# Mutating a minibinder against a Pseudomonas lini beta family protein

The surface this binder covers runs from a stretch of beta strand, across a hydrophobic patch, to a helical face near the target's N-terminus. The target is a beta family protein from Pseudomonas lini, possibly just one domain of it, and the binder has 93 residues.

Target sequence: MLYIPCMKVGQNDVKALINLEEHRKELVSPLLNMRGKERNLNDFLVNWGNHPYLMDVSRSPQDIADEVIAERDLHNPANHFENKRIWLTELKTQNNSLIPVVSWLDTDNSRDVIQQTRLLLTEFETIAIRVICTPEITGASWTGQSAFLTPYRPQKT

Starting binder: GNKIIIASSNYNDLSKKERKRYLKQLKKVKELIKDFGIKPEIIYLDKDYDSDDSDKELAEEIKKNIEKALEKGKFEEYIVDKKYIKEVNKIID

Predicted starting complex, target first:
Amino acid sequence: MLYIPCMKVGQNDVKALINLEEHRKELVSPLLNMRGKERNLNDFLVNWGNHPYLMDVSRSPQDIADEVIAERDLHNPANHFENKRIWLTELKTQNNSLIPVVSWLDTDNSRDVIQQTRLLLTEFETIAIRVICTPEITGASWTGQSAFLTPYRPQKT
Amino acid sequence: GNKIIIASSNYNDLSKKERKRYLKQLKKVKELIKDFGIKPEIIYLDKDYDSDDSDKELAEEIKKNIEKALEKGKFEEYIVDKKYIKEVNKIID
């Protein structure tokens, strides 16, 4: 696992990854933060094969209506995000080099994060914990993941 | 055996105050996963690529940026400051 770009499951993100030459796909393990169309996810899964990748679910409140998140109810916290585990297990049948991601925000209940990790380790050999600090925001509003993870801005001409 | 990876966010985008909070959180995470009996491995994430699905030129730009990162090698030094890597290693070791 040599280089880990972070991206959503968008059309351009997927196209960039699947159009890499095979020898470069062996050097890249993308961390995908699920938000995007199911079609884009399927295109990635078909064309990425068994190359490793990391999968998380976007926790941005703006993404509650996202097609995949809503259909699978991935924001549901019940039973330590059981719906996310079910979904990841389905993805595992298509690529068994998948590494689940548990995001750990500094506002999260640490016992819950530990239980999420413990339960995932019963099904996956490798788990990633992504450490995230929420910004200081008066009014206790969570405005979205991009506030923590300012994207690298490619140079545009 | 089972493996736990700690995926470190982009430290360079954080303010000095946020960096302190981040390192404090990392120490907390290490202590809490201690009961798994697994020594974690640290990986360093590149920044999120923010793409507009309507512009196909962005896909080629994202691909070129990935290729450029691969050409540079030494991905930790390319993505994060050596001083930060030392601070993280201090906490994890």

At the outset, the binder's first strand pairs with target residues Glu125 to Val131. Its first helix lies over the target's Trp104 and Val131, a long loop passes Cys6 to Asn12, and its second helix follows the target from Asn12 to Val28.

All structures and effects on binding here are computed, and none has been checked by experiment. Each mutant is made from the running best and compared with it. Mutations come in pairs, so their separate effects are often uncertain.

## G1K and D46I

What happens with lysine at the binder's N-terminus and isoleucine in its long loop? The pair is predicted to weaken binding. Position 1 only grazes the target's Glu125 either way. Binder Asp46 hydrogen-bonds to the target's Tyr3 and pairs with the backbone of its Ile4, whereas Ile46 does neither, which may explain the setback.

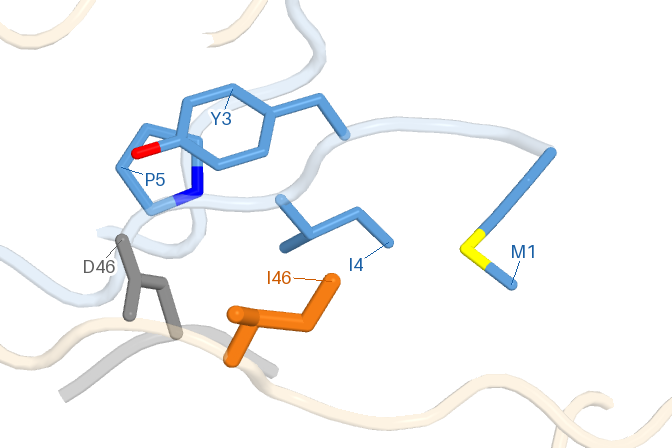
D46I near the target's Met1, Tyr3, Ile4 and Pro5, with the old side chain gray, the new one orange and target residues blue. These views use one predicted model apiece and draw its polar contacts as dashes; the text goes by what most predictions agree on, which may be fewer bonds.

## R21I and E61Q

How does removing a charge from each of the first two helices play out? Predicted binding is about the same. Binder Ile21 still touches the target's Cys133 but gives up arginine's salt bridge to Asp106 and hydrogen bond to the Thr134 backbone. Position 61 has little contact in either form. The binder shifts, and new contacts elsewhere may compensate.

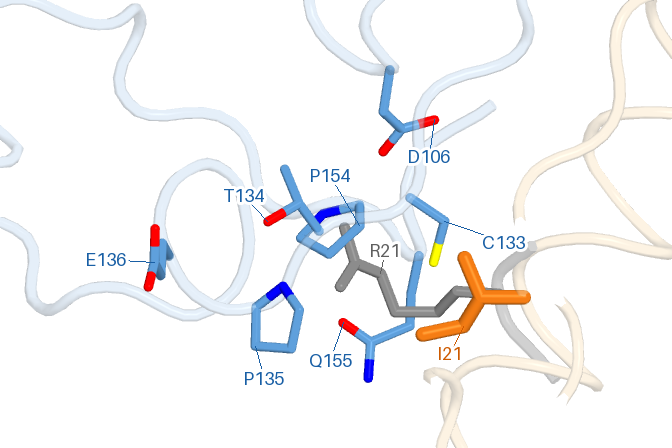
R21I with the target's Asp106, Cys133 and Thr134.

## Q25H and D53R

What follows from histidine in the first helix and arginine in the long loop? Together they are predicted to strengthen binding, and this mutant becomes the running best. Binder Gln25 rests against the target's Asp106 and Val131. His25 also reaches Trp104, Leu105 and Cys133, and hydrogen-bonds to the backbone of Trp104 and Asp106, as suits a flat ring with polar nitrogens.

Binder Asp53 sits near the target's like-charged Asp13. Arg53 removes that pairing and bonds through its backbone to the target's Asn12. Either mutation could be responsible, and the binder also shifts.

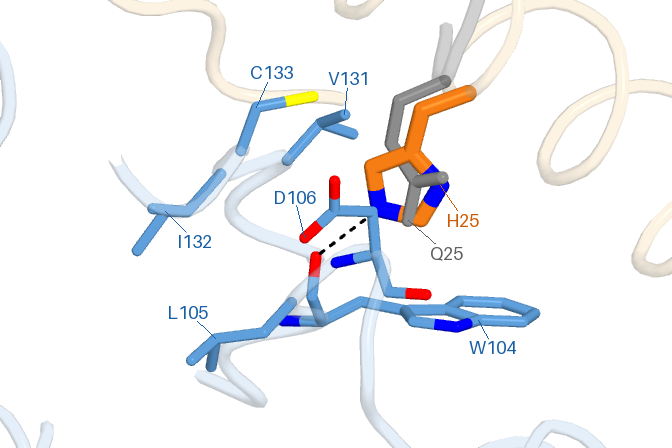
Q25H among the target's Trp104, Leu105, Asp106, Val131 and Cys133.

## I5K and R53D

What if the first strand gains a lysine while position 53 returns to aspartate? The model predicts little change in binding. Binder Lys5 keeps the backbone pairing with the target's Ile127 and Ile129 and adds contact with Ile99. In a shifted pose, binder Asp53 again approaches the target's Asp13 but forms a salt bridge with Lys8, perhaps offsetting the repulsion.

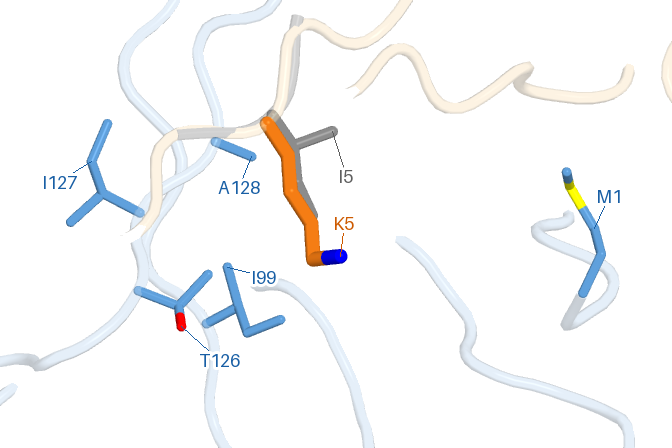
I5K beside the target's Ile99, Thr126, Ile127 and Ala128.

## L26I and I33D

How does the first helix respond to a branched isomer and a new acid? Binding is predicted to weaken. Binder Ile26 touches the target's Val131 just as leucine does. Binder Ile33 lies at the fringe of the target's Trp104, Ile114 and Ile129, while Asp33 has no lasting contact, and binder Val29 loses Trp104. A charge beside this hydrophobic patch is a plausible cause.

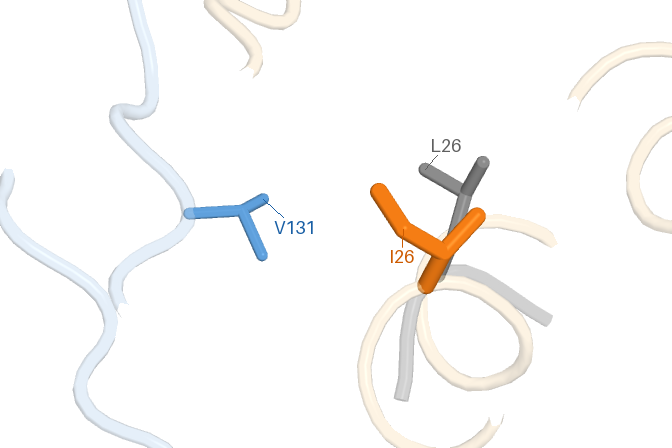
L26I next to the target's Val131.

## K47I and L58P

What do a loop isoleucine and a proline in the second helix do? They leave predicted binding roughly unchanged. Unlike lysine, binder Ile47 settles against the target's Cys6 and Pro151, while Pro58 loses leucine's contact with the target's Asn12. The binder shifts, and gain and loss may cancel.

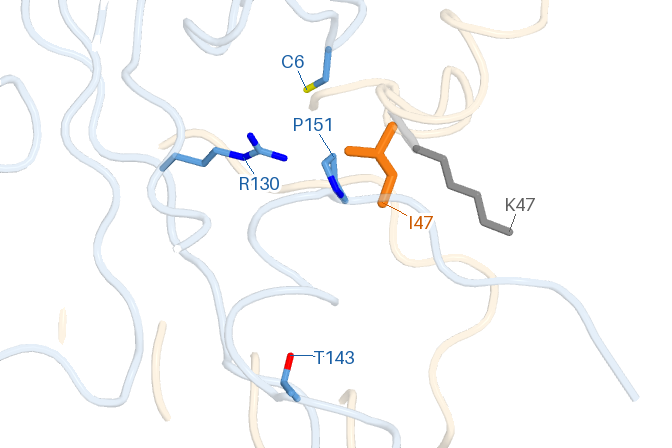
K47I with the target's Cys6, Arg130 and Pro151.

## D13G and R53K

Does it matter if one loop loses an acid and another swaps arginine for lysine? No clear effect on binding is predicted. Binder Asp13 only brushes the target's Gly144, so glycine has little to lose. Binder Lys53 keeps the bond to the target's Asn12, which comes from the backbone and does not require arginine.

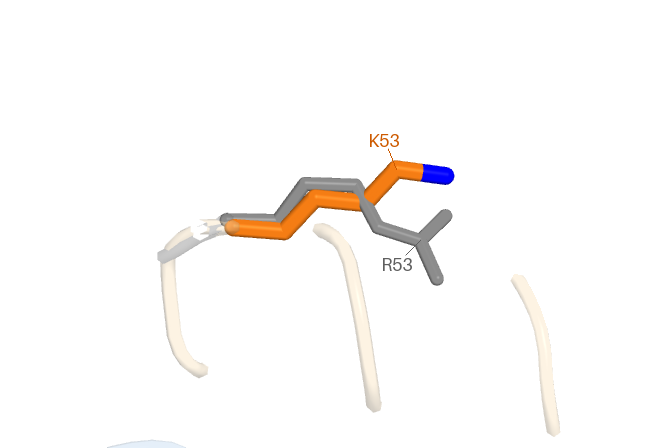
R53K, with no target residue close enough to be drawn.

## S9H and D48V

What comes of histidine after the first strand and valine in the long loop? Binding is predicted to hold about level. Binder His9 reaches farther than serine, hydrogen-bonding to the target's Arg130 and the Ser146 backbone. Binder Val48 touches the target's Ser146 but cannot keep aspartate's salt bridge to Arg130. One polar partner for that arginine may stand in for another.

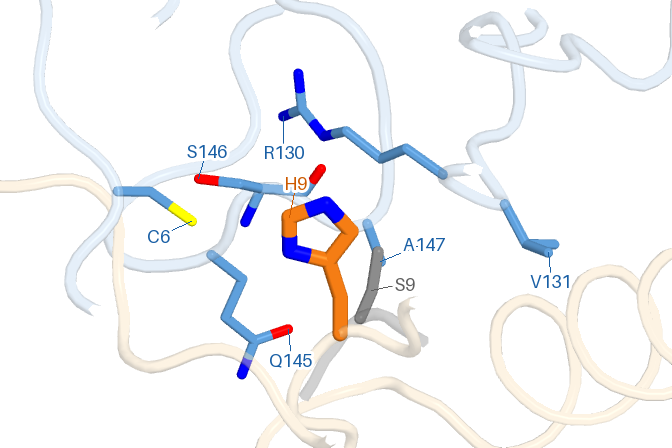
S9H near the target's Arg130, Ser146 and Ala147.

## K3Y and I43Q

How do new side chains on the binder's first two strands fare? Predicted binding stays much as it is. Binder Tyr3 preserves the backbone bonds to the target's Glu125 and Ile127, while Gln43 keeps contact with the target's Ile4 and adds Met1. As at position 5, the strand pairing survives a very different side chain.

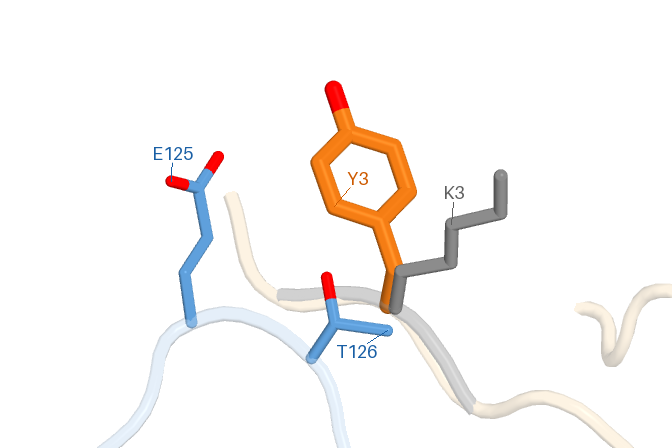
K3Y beside the target's Glu125 and Thr126.

## K63P and I66N

What is the effect of proline and asparagine in the second helix? This mutant is predicted to weaken binding. Binder Pro63 still touches the target's Leu20 and Arg24, but proline lacks the backbone NH that a helix normally uses. Binder Asn66 hydrogen-bonds to the target's Arg24 yet loses isoleucine's contact with Leu27. Helix strain or poorer hydrophobic cover could be the cost.

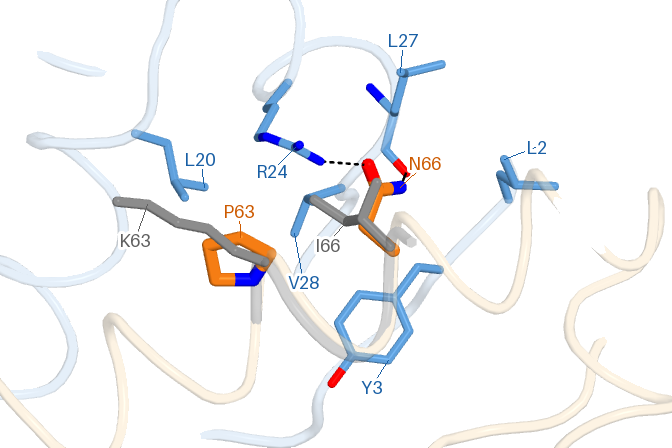
I66N and K63P facing the target's Leu20, Arg24, Leu27 and Val28.

## S8V and D48E

What about valine in the first strand and a longer acid in the long loop? The mutations are predicted to strengthen binding, giving a new running best. Binder Glu48 trades aspartate's salt bridge with the target's Arg130 for one with Lys8, and lies along Cys6 and Met7. Position 8 of the binder has no lasting target contact in either form, though valine generally favors strands.

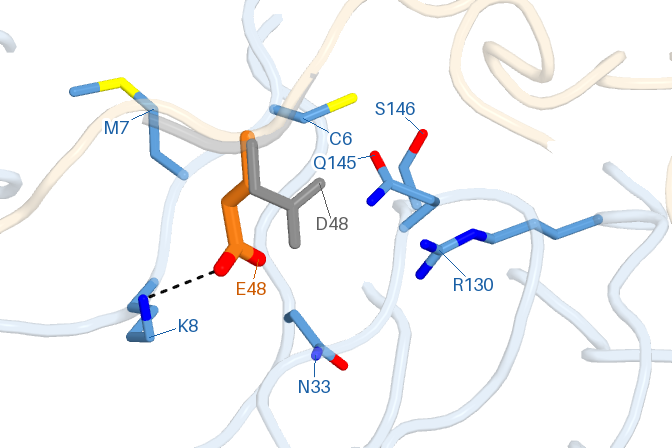
D48E with the target's Cys6, Met7, Lys8 and Arg130.

## L14K and E48D

What happens when loop position 14 becomes lysine and position 48 reverts? Again the prediction is strengthened binding, and this mutant takes over as the running best. Binder Lys14 gives up leucine's contact with the target's Phe148, and Asp48 returns to the target's Arg130. Elsewhere, binder Tyr11 bonds to the target's Cys133 backbone and binder Asp55 gains a salt bridge to its Lys15.

With aspartate restored, the net gain over the Q25H and D53R mutant belongs to S8V and L14K together. Neither new side chain holds the target, so the effect is probably indirect.

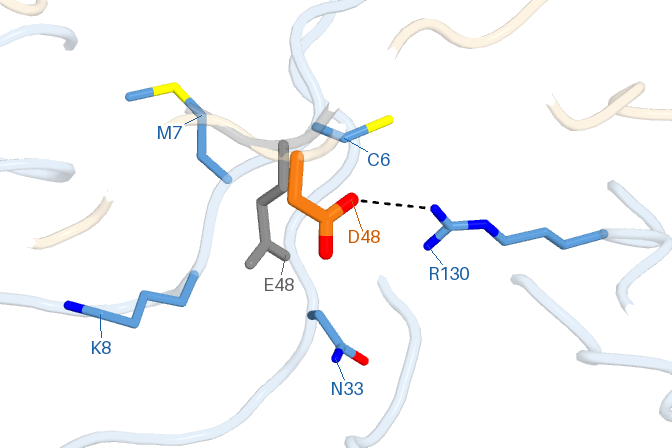
E48D near the target's Cys6, Lys8 and Arg130.

## D55K and K63Y

How does the second helix take a charge reversal and an aromatic ring? The predicted result is weakened binding. Binder Lys55 replaces the salt bridge to the target's Lys15 with a meeting of like charges, the likelier cause. Binder Tyr63 keeps contact with the target's Leu20 and Arg24 and removes a positive charge beside the latter.

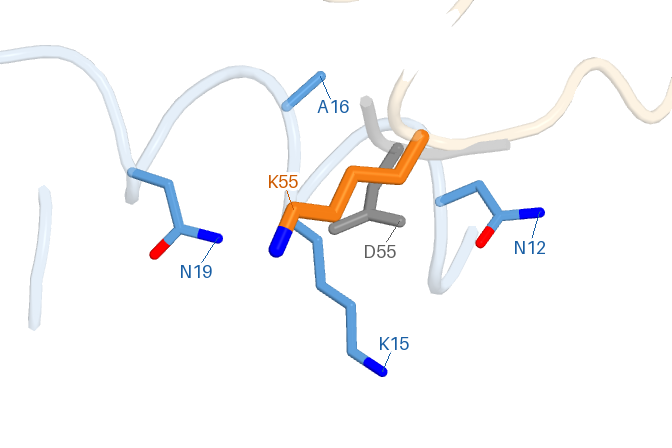
D55K alongside the target's Asn12, Lys15 and Ala16.

## R53D and F75L

What does aspartate at 53 do when paired with leucine in the third helix? The combination is predicted to weaken binding. Binder Asp53 loses the backbone bond to the target's Asn12, and binder Asp55 loses its salt bridge. Leu75, though smaller than phenylalanine, still touches the target's Tyr3. R53D appears earlier in a neutral pair, so either its effect depends on context or F75L contributes.

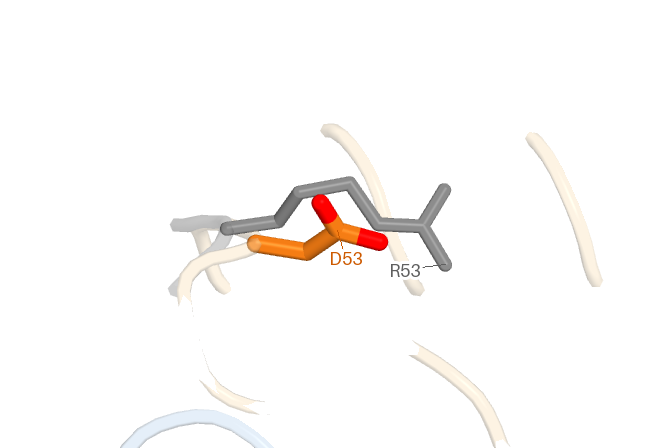
R53D, with no target residue near enough to appear.

## L58D and K63E

What do two acids in the second helix bring? They are predicted to weaken binding. Binder Leu58 lies against the target's Asn12 and Asp13, whereas Asp58 hardly reaches Asn12. Binder Glu63 forms no salt bridge with the target's Arg24 and loosens contact with Leu20. Since proline at 58 is tolerated in another pair, added charge or the change at 63 may matter more than losing leucine.

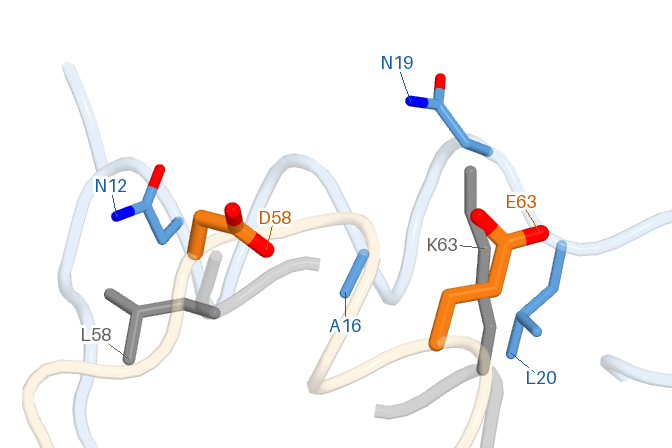
L58D and K63E near the target's Asn12, Ala16 and Leu20, with the old binder laid onto the new pose.

## V29T and D93S

What do hydroxyl groups in the first helix and at the C-terminus change? Binding is predicted to weaken. Binder Val29 touches the target's Trp104 and Val131, but Thr29 keeps only Trp104. Position 93 stays clear of the target, so the likely cause is a hydroxyl replacing a methyl group on the hydrophobic patch.

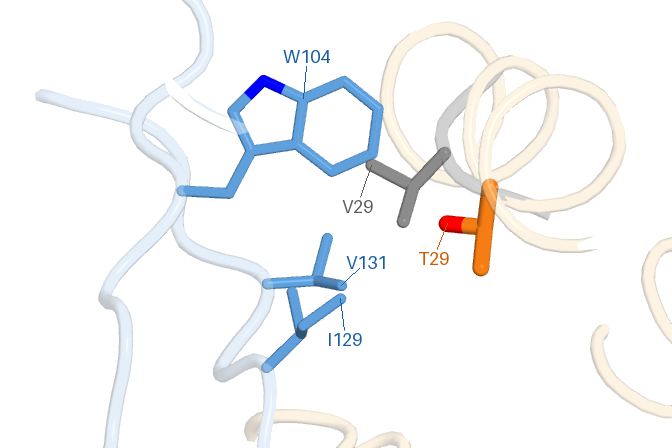
V29T with the target's Trp104, Ile129 and Val131.

## D48W and A59V

How do larger hydrophobic residues fare in the long loop and second helix? Predicted binding is essentially unchanged. Binder Trp48 exchanges the salt bridge with the target's Arg130 for contact with Cys6, Met7, Leu31 and Asn33. Binder Val59 keeps the target's Ala16 and adds Leu20, which binder Lys63 loses. These trades appear to balance.

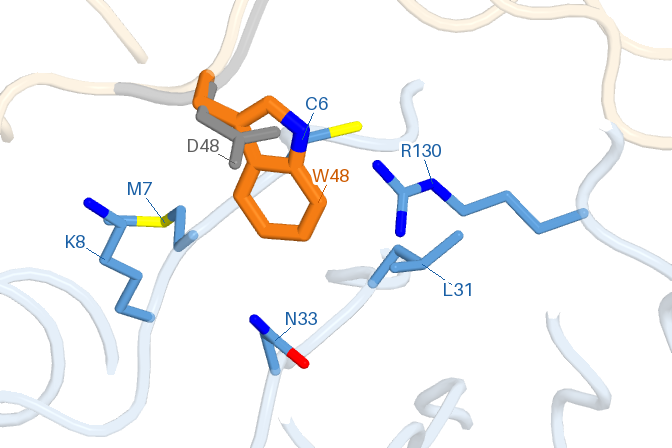
D48W among the target's Cys6, Met7, Leu31, Asn33 and Arg130.

## The overall best design

The best design carries S8V, L14K, Q25H and D53R. It is predicted to bind far more strongly than the start, and its interface is modeled with confidence.

Final binder: GNKIIIAVSNYNDKSKKERKRYLKHLKKVKELIKDFGIKPEIIYLDKDYDSDRSDKELAEEIKKNIEKALEKGKFEEYIVDKKYIKEVNKIID

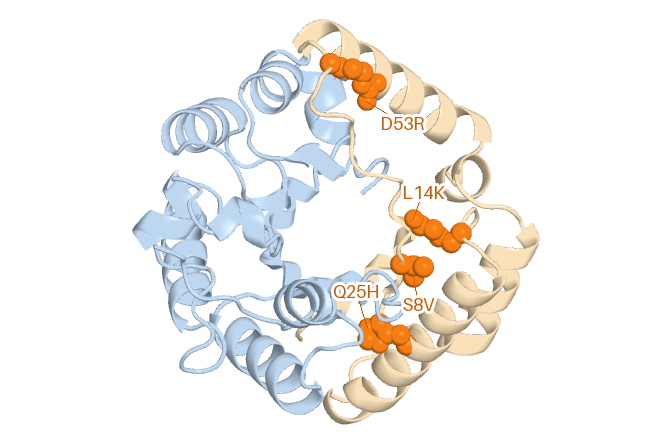
The final complex, with the target pale blue, the binder pale orange and side chains that differ from the start as orange spheres.

## What this target wants from a binder

The predictions favor a strand at binder positions 3 to 7 that pairs with the target's Glu125 to Val131, with latitude in the side chains at 3 and 5. On the first helix, they favor histidine at 25, bonding to the target backbone around Trp104 and Asp106, and hydrophobic residues at 29 and 33. Binder Tyr22, Leu26, Leu32 and Phe36 complete the cover over the target's Trp104, Val131 and the helix around Ile114.

Along the second helix, the models favor an acid at 55 for the target's Lys15 and a hydrophobic residue at 66 for its Leu27 and Val28. Binder Tyr49 and Phe75 supply aromatic contact with the target's Tyr3. Arginine or lysine suits position 53, and position 48 accepts varied chemistry. Valine at 8 and lysine at 14 are favored together, apparently without gripping the target.

The changes to avoid, each seen only alongside another mutation, are polar residues at 29, 33 or 66, a positive charge at 55, isoleucine at 46, acids at both 58 and 63, and proline at 63.